Designing a nanobody against the sulfur carrier protein ThiS

This site on ThiS from Nitrospiraceae mixes hydrophobic side chains with glutamates across its strands and loops. A binder has to cover the greasy surface while leaving the charged groups with water or hydrogen-bond partners.

Target sequence: MHGRNTLAIAFLSIRMKIVVNGEHREAEEPLTVAQLLETLHLRSEQVAVEINLKILDRGEFLNWNLQDGDKVEILSFIGGGSPT

Starting nanobody, numbered sequentially along the chain: EVQLVESGGGLVKPGGSLRLSCAASGRTSDTYVMAWFRQAPGKEREFVSAIFSGGDIFYADSVKGRFTISRDNAKNSLYLQMNSLRAEDTAVYYCAAVRGSGSGWSGEDSFYWGQGTLVTVSS

Predicted starting complex, target first:
Amino acid sequence: MHGRNTLAIAFLSIRMKIVVNGEHREAEEPLTVAQLLETLHLRSEQVAVEINLKILDRGEFLNWNLQDGDKVEILSFIGGGSPT
Amino acid sequence: EVQLVESGGGLVKPGGSLRLSCAASGRTSDTYVMAWFRQAPGKEREFVSAIFSGGDIFYADSVKGRFTISRDNAKNSLYLQMNSLRAEDTAVYYCAAVRGSGSGWSGEDSFYWGQGTLVTVSS
Repeated sequence: MHGRNTLAIAFLSIRMKIVVNGEHREAEEPLTVAQLLETLHLRSEQVAVEINLKILDRGEFLNWNLQDGDKVEILSFIGGGSPT
Repeated sequence: EVQLVESGGGLVKPGGSLRLSCAASGRTSDTYVMAWFRQAPGKEREFVSAIFSGGDIFYADSVKGRFTISRDNAKNSLYLQMNSLRAEDTAVYYCAAVRGSGSGWSGEDSFYWGQGTLVTVSS
């Protein structure tokens, strides 16, 4: 238990720096794309996400862990143009 | 701050073509997704096409195969080649750039907007 707590504390002290739509943000690891979107009050079905110049498929949002230095671009659709 | 100025709109017959241009100035160089939206009379503004920094492109279903978005980063310019135009493409076309923080992350406030250019498709 103490060894796990020590490792968990070490992970919880790690802060990553990411860029989202040109704005610098700090966050604690781990952070998934889905969790980032929730923090921004965005719905997964209403956005497209590019990470480090590559589009991330919506099915991967829940399991994709952001990393220090990641550059994230988010486009939110307007007018209900989102495909189903 | 970003300034966007559209041009290239006009009157064209069905089946014709137009090329829209958007000149961008200010801080656009490294982080903004660029897009085209349009607004027909009596309707809400709707998505047309977008190009991400990595070059990936999205189109609304209604324009796929007829419209082509492109970007010239050296000129800070965005283009929309519109072919096989139809009456239902009549609208004011807006250039847009995705904004960062401070303005919200969804809806119209998540973009910088140009003033628009009118496209009329009519016999």

All structures and binding effects here are model predictions, and experiments might show otherwise.

At the start, the nanobody's CDR2 lies against target Ala48, Glu50, Ile55, Glu73 and Leu75, while CDR3 reaches the region around target Asn21. Each mutation is made in the nanobody, on the running best, and is carried forward only if it improves on it.

1. Does the Thr31→Ile variant gain or lose affinity? It is predicted to lose a great deal. Thr31 in CDR1 only grazes target Glu73, yet with isoleucine no reliable binding pose emerges. Losing the hydroxyl may matter, but so faint a contact does not explain the drop.

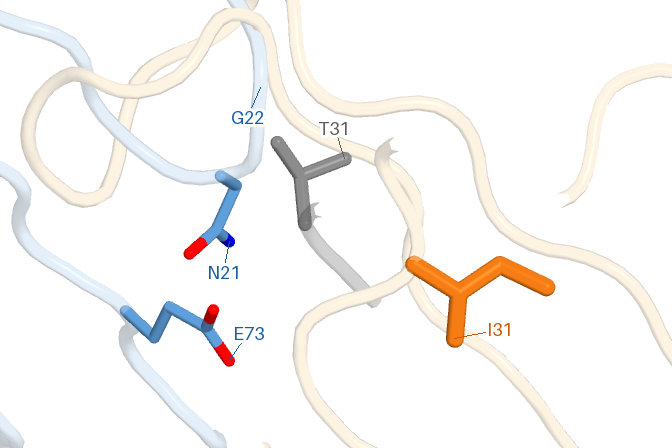
Thr31→Ile laid onto the earlier pose, with the old side chain gray, the new one orange, and target Asn21, Gly22 and Glu73 blue. The close-ups each come from a single predicted structure, whose polar contacts are dashed; the text follows the consensus of the predictions, so the two can differ.

2. Is binding preserved in the Val98→Tyr variant? No, predicted binding is sharply reduced. Val98 in CDR3 rests against target Asn21, whereas the tyrosine variant cannot be placed with confidence. The ring is probably too large for the space valine fills.

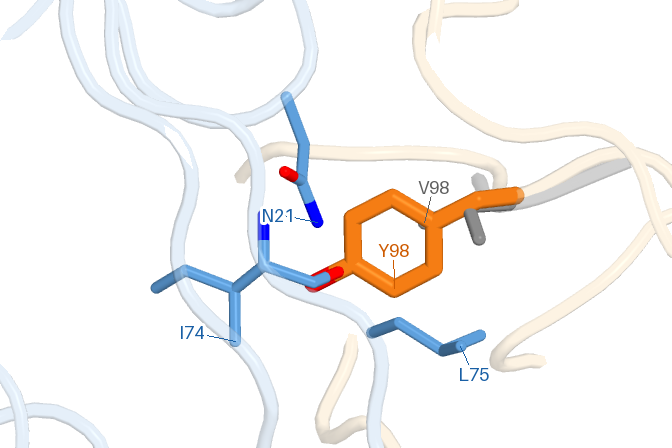
Val98→Tyr laid onto the earlier pose, with target Asn21, Ile74 and Leu75.

3. Does Phe52→Trp favour binding or disfavour it? It strongly disfavours it in the model. Phe52 in CDR2 nestles among target Ala48, Glu50, Ile55, Glu73 and Leu75. Tryptophan yields no convincing complex, suggesting that its larger ring does not fit there.

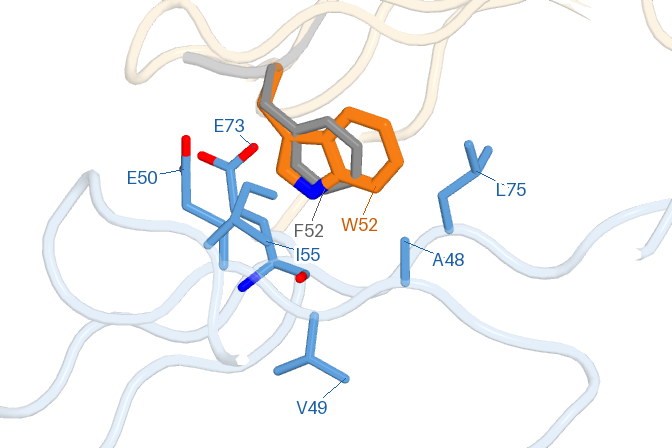
Phe52→Trp laid onto the earlier pose, with target Ala48, Glu50, Ile55, Glu73 and Leu75.

4. Does Gly55→His raise or lower affinity? Neither; predicted affinity is conserved. Both residues merely brush target Glu50 from CDR2. Nanobody Tyr32 picks up contacts with target Asn21 and Gly22, to no evident benefit, and glycine stays.

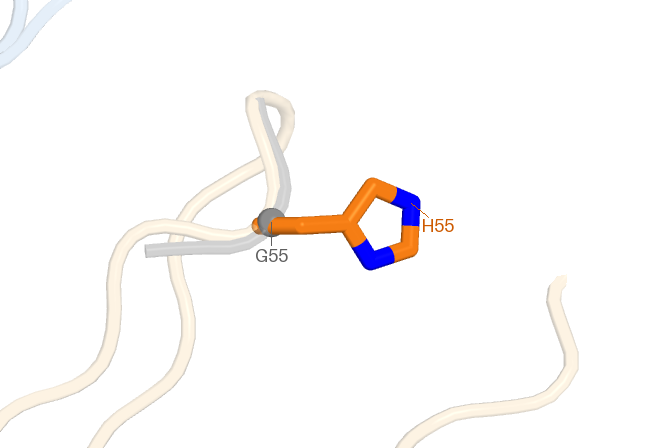
Gly55→His, with no target residue near enough to draw.

5. Does binding hold up with Thr31→Asn? Yes, it is essentially preserved in the prediction. Asparagine skims target Glu73 as threonine does. Nanobody Phe58 gains contact with target Pro83, while nanobody Asp56 loses its hydrogen bond to target Ile55. Given the isoleucine result, position 31 seems to prefer a polar residue. Threonine stays.

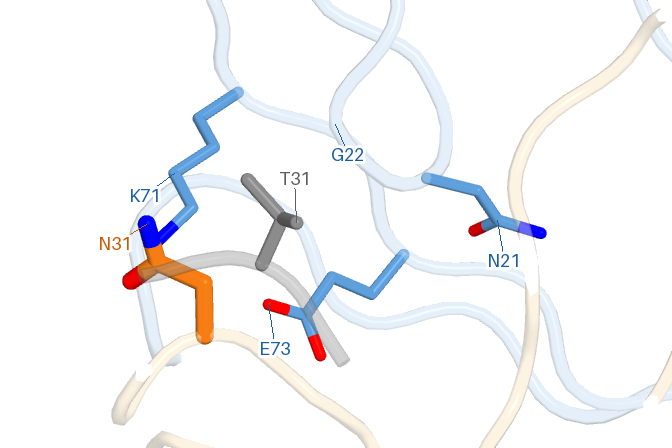
Thr31→Asn with target Asn21, Gly22, Lys71 and Glu73.

6. Does Asp56→Ala help binding or hinder it? It helps predicted binding, and the variant becomes the running best. Asp56 in CDR2 hydrogen-bonds to the backbone of target Ile55 but puts a negative charge near target Glu50. Alanine still lies against Ile55, and relief from repulsion plausibly outweighs the lost bond. As the pose shifts, nanobody Phe58 meets target Phe77, while framework Phe37 and Trp113 leave target Ile78.

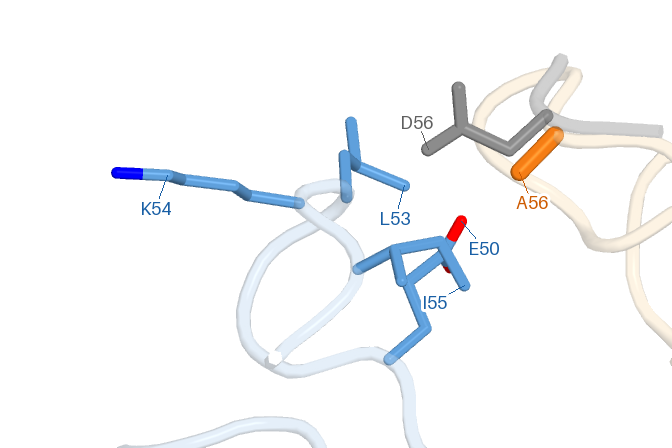
Asp56→Ala with target Glu50, Leu53, Lys54 and Ile55.

7. Is affinity gained or lost with Trp105→Ser? It is predicted to be gained, and Ser105 joins Ala56 in the running best. Trp105 in CDR3 leans on target Asn21, Leu40 and Leu42, while serine makes no lasting contact. The lost contacts cannot explain a gain, but removing the bulky ring may let the nanobody settle better in its shifted pose.

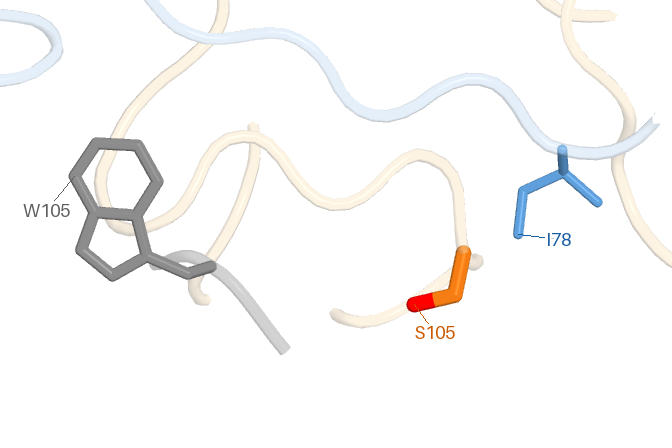
Trp105→Ser with target Ile78, the old binder laid onto the new pose.

8. Is binding maintained with Ser53→Ile? No, computed binding falls steeply. Ser53 in CDR2 holds target Glu73 through backbone and side-chain hydrogen bonds. Isoleucine has no hydroxyl to offer and hardly reaches target Glu50 or Glu73. The nanobody moves, its Val33 leaving target Glu73 and Leu75 and its Gly54 losing a hydrogen bond to target Glu50.

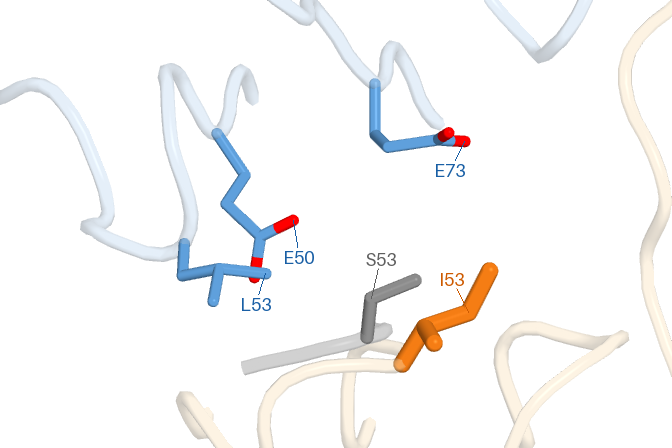
Ser53→Ile with target Glu50, Leu53 and Glu73.

9. Is Phe58→Leu favourable or unfavourable for binding? It is predicted to be unfavourable. Phe58 in CDR2 spans target Ala48, Ile55 and Phe77, and the smaller leucine misses Ala48. The pose changes, breaking the bond from nanobody Gly54 to target Glu50. New framework contacts with target Phe77, Gly81 and Pro83 apparently do not compensate.

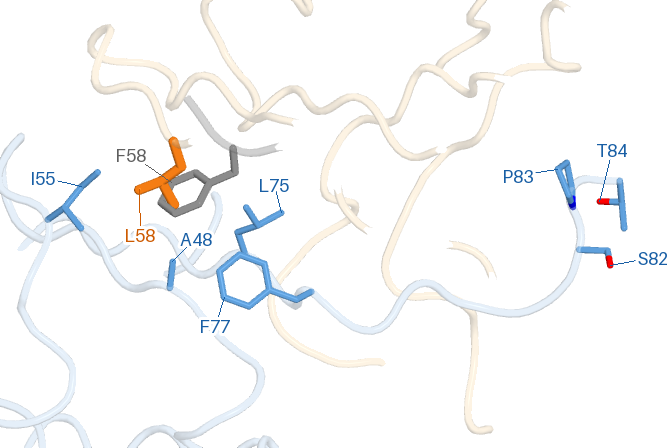
Phe58→Leu with target Ala48, Ile55, Leu75 and Phe77.

10. Does the Val33→Tyr variant gain or lose affinity? It loses heavily in the model. Val33 in CDR1 sits against target Glu73 and Leu75. Tyrosine keeps Leu75 and hydrogen-bonds to the backbone of target Ser76, but its bulk seems to displace the nanobody. Despite new contacts elsewhere, nanobody Ser53 and Gly54 lose their backbone hydrogen bonds, and its Phe111 leaves target Leu75.

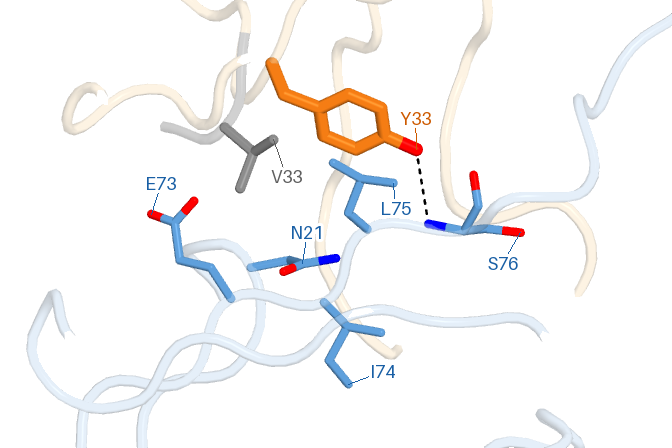
Val33→Tyr with target Glu73, Leu75 and Ser76.

11. Is binding preserved with Gly100→Lys? No, it is expected to be much weaker. Gly100 in CDR3 makes a backbone hydrogen bond to target Asn21. Lysine instead rests on target Gly22 in an altered pose, so the bond may depend on glycine's small size or flexibility.

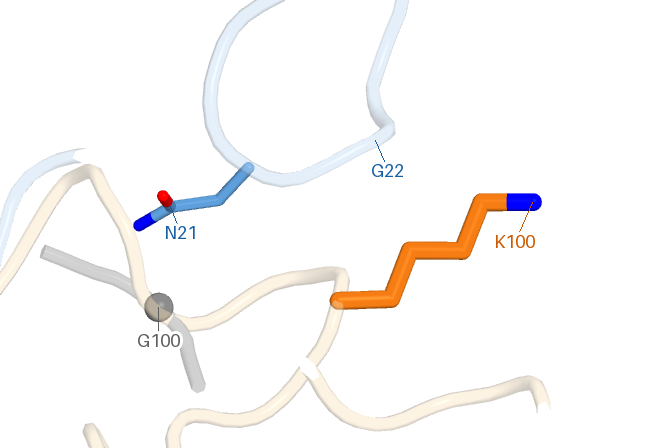
Gly100→Lys with target Asn21 and Gly22, the old binder laid onto the new pose.

12. Does Phe52→Ile favour binding or disfavour it? It greatly disfavours predicted binding. Phenylalanine's broad contact with the patch around target Ala48, Ile55 and Leu75 gives way to no dependable pose. Since tryptophan also fails, the patch appears to need a particular size and shape as well as hydrophobicity.

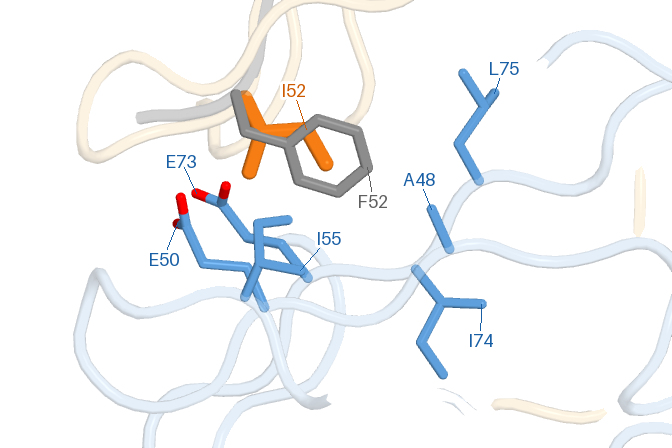
Phe52→Ile laid onto the earlier pose, with target Ala48, Glu50, Ile55, Glu73 and Leu75.

13. Does affinity rise or fall with Gly100→Arg? Computed affinity falls a long way. The backbone bond to target Asn21 goes, and arginine only grazes target Asn21, Glu73 and Ile74. The shifted nanobody adds some packing but loses its Gly54 bond to target Glu50. As with lysine, a long, positive side chain seems unsuited here.

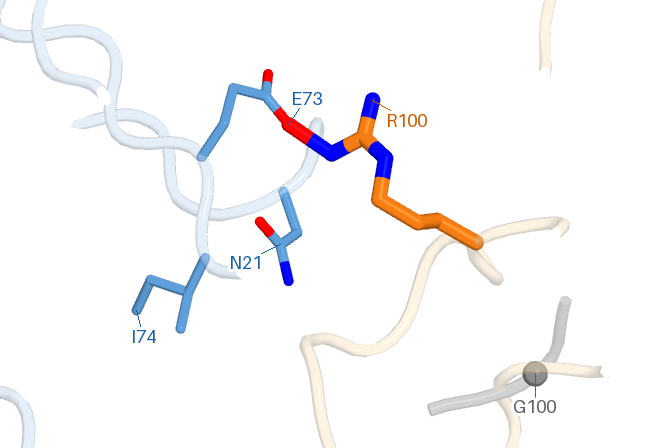
Gly100→Arg with target Asn21, Glu73 and Ile74, the old binder laid onto the new pose.

14. Does the Gly54→Met variant retain its binding? No, modelled binding is greatly reduced. Glycine's backbone hydrogen bond to target Glu50 is exchanged for methionine's contact with target Leu53. The pose moves, bringing framework Arg45 and Tyr94 against target Pro83. A large side chain probably disturbs the close approach of CDR2.

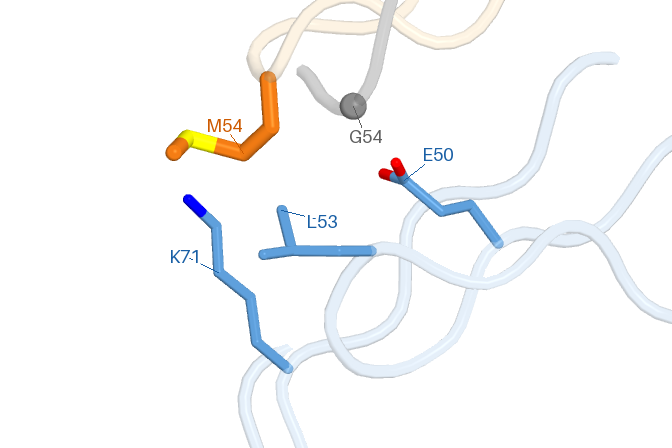
Gly54→Met with target Glu50, Leu53 and Lys71.

15. Does Ile57→Thr work for binding or against it? It is predicted to work against it. Neither residue touches the target consistently, though the pose shifts and nanobody Tyr32 meets target Asn21 and Gly22. The contacts leave the loss unexplained; isoleucine may support the shape of CDR2.

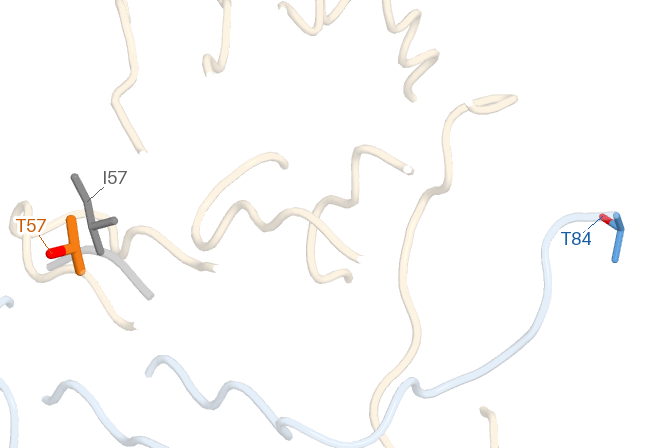
Ile57→Thr with target Thr84.

16. Does the Tyr59→Leu variant gain or lose affinity? It loses predicted affinity. Tyr59 in CDR2 lightly touches target Ser82, leucine has no regular partner, and nanobody Tyr32 gains contact with target Asn21. These small changes offer no clear cause.

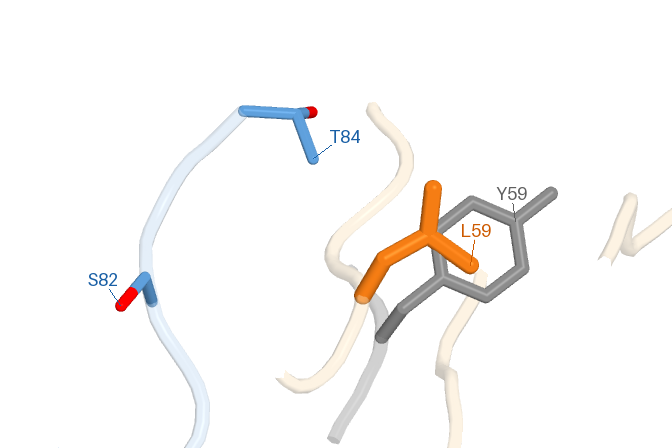
Tyr59→Leu with target Ser82 and Thr84.

17. Is binding preserved with Thr31→Tyr? No, the model has it reduced. Tyrosine, like threonine, scarcely meets target Glu73, but the pose changes. With asparagine tolerated and isoleucine not, this position seems to suit side chains that are both small and polar.

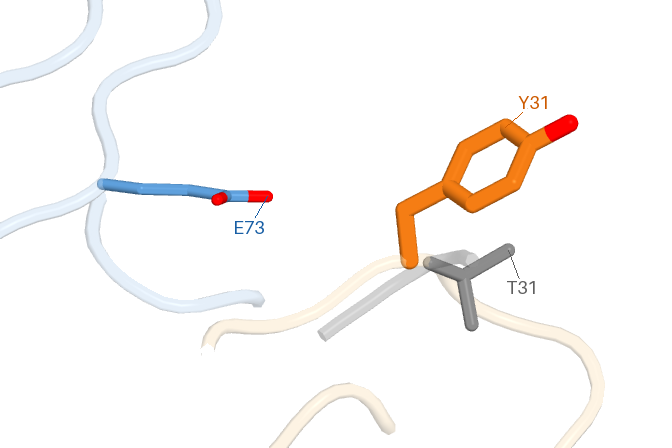
Thr31→Tyr with target Glu73.

18. Does Ser105→Phe favour binding or disfavour it? It disfavours computed binding. Where serine has no stable contact, phenylalanine lies against target Val20, Asn21, Leu40 and Leu42, much as tryptophan does at the start. The pose shifts, suggesting that seating a large ring here compromises the overall fit.

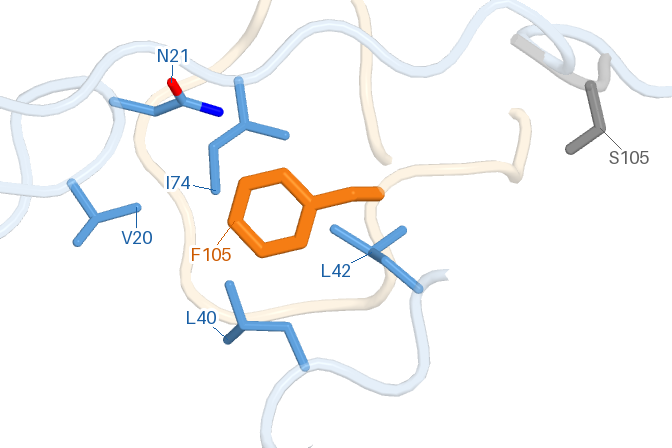
Ser105→Phe with target Val20, Asn21, Leu40 and Leu42, the old binder laid onto the new pose.

19. Is affinity gained or lost with Arg99→Phe? A gain is predicted, and this variant becomes the running best. Arg99 in CDR3 brushes target Asn21 and Glu23, and phenylalanine brushes only Asn21. Direct contacts do not account for the improvement, which may come from the accompanying change of pose.

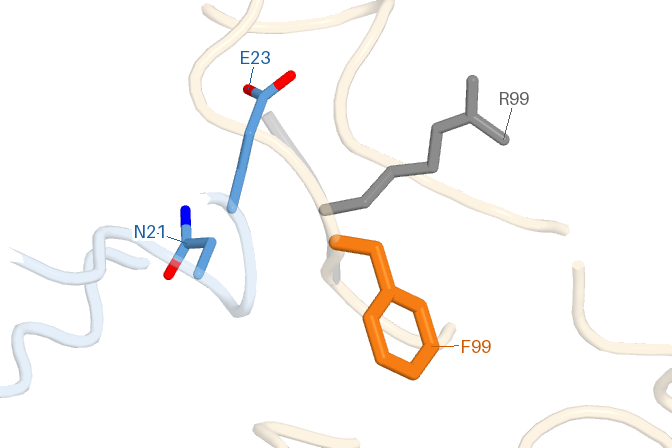
Arg99→Phe with target Asn21 and Glu23.

The best design overall is Asp56→Ala/Arg99→Phe/Trp105→Ser. Its interface is modelled with confidence, and it is predicted to bind far better than the start.

Its sequence: EVQLVESGGGLVKPGGSLRLSCAASGRTSDTYVMAWFRQAPGKEREFVSAIFSGGAIFYADSVKGRFTISRDNAKNSLYLQMNSLRAEDTAVYYCAAVFGSGSGSSGEDSFYWGQGTLVTVSS

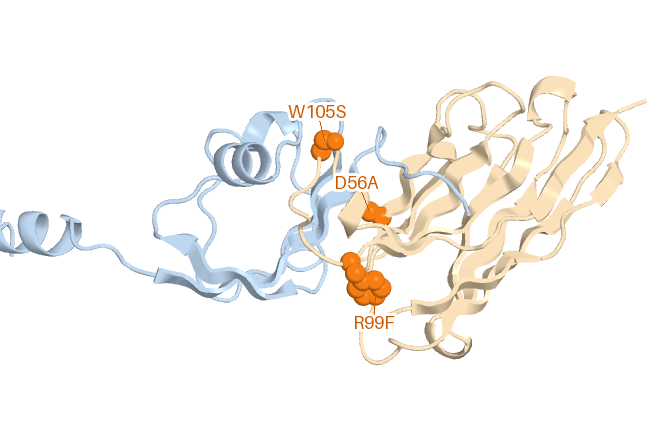
The final complex, with the target pale blue, the nanobody pale orange and the side chains that differ from the start as orange spheres.

What does this target want from a binder? The predictions favour a closely fitted hydrophobic centre, with nanobody Phe52 and Phe58 over target Ala48 and Ile55, and nanobody Val33, Phe47, Phe52 and Phe111 around target Leu75. Beside it, they favour small residues that hydrogen-bond at close range: nanobody Ser53 to target Glu73, Gly54 to target Glu50, and Gly100 to target Asn21. Nanobody Ser101 also bonds to target Glu23, though no variant tests it.

Elsewhere on the nanobody, the predictions favour a small polar residue at 31, uncharged alanine at 56, compact valine at 98, phenylalanine at 99 and serine at 105. Ile57 and Tyr59 are preferred despite making little or no contact. The predictions disfavour a negative charge beside target Glu50, smaller aliphatic replacements for Phe52 or Phe58, a larger ring at 52, and bulky side chains at 33, 53, 54, 98, 100 or 105, even where these add contacts.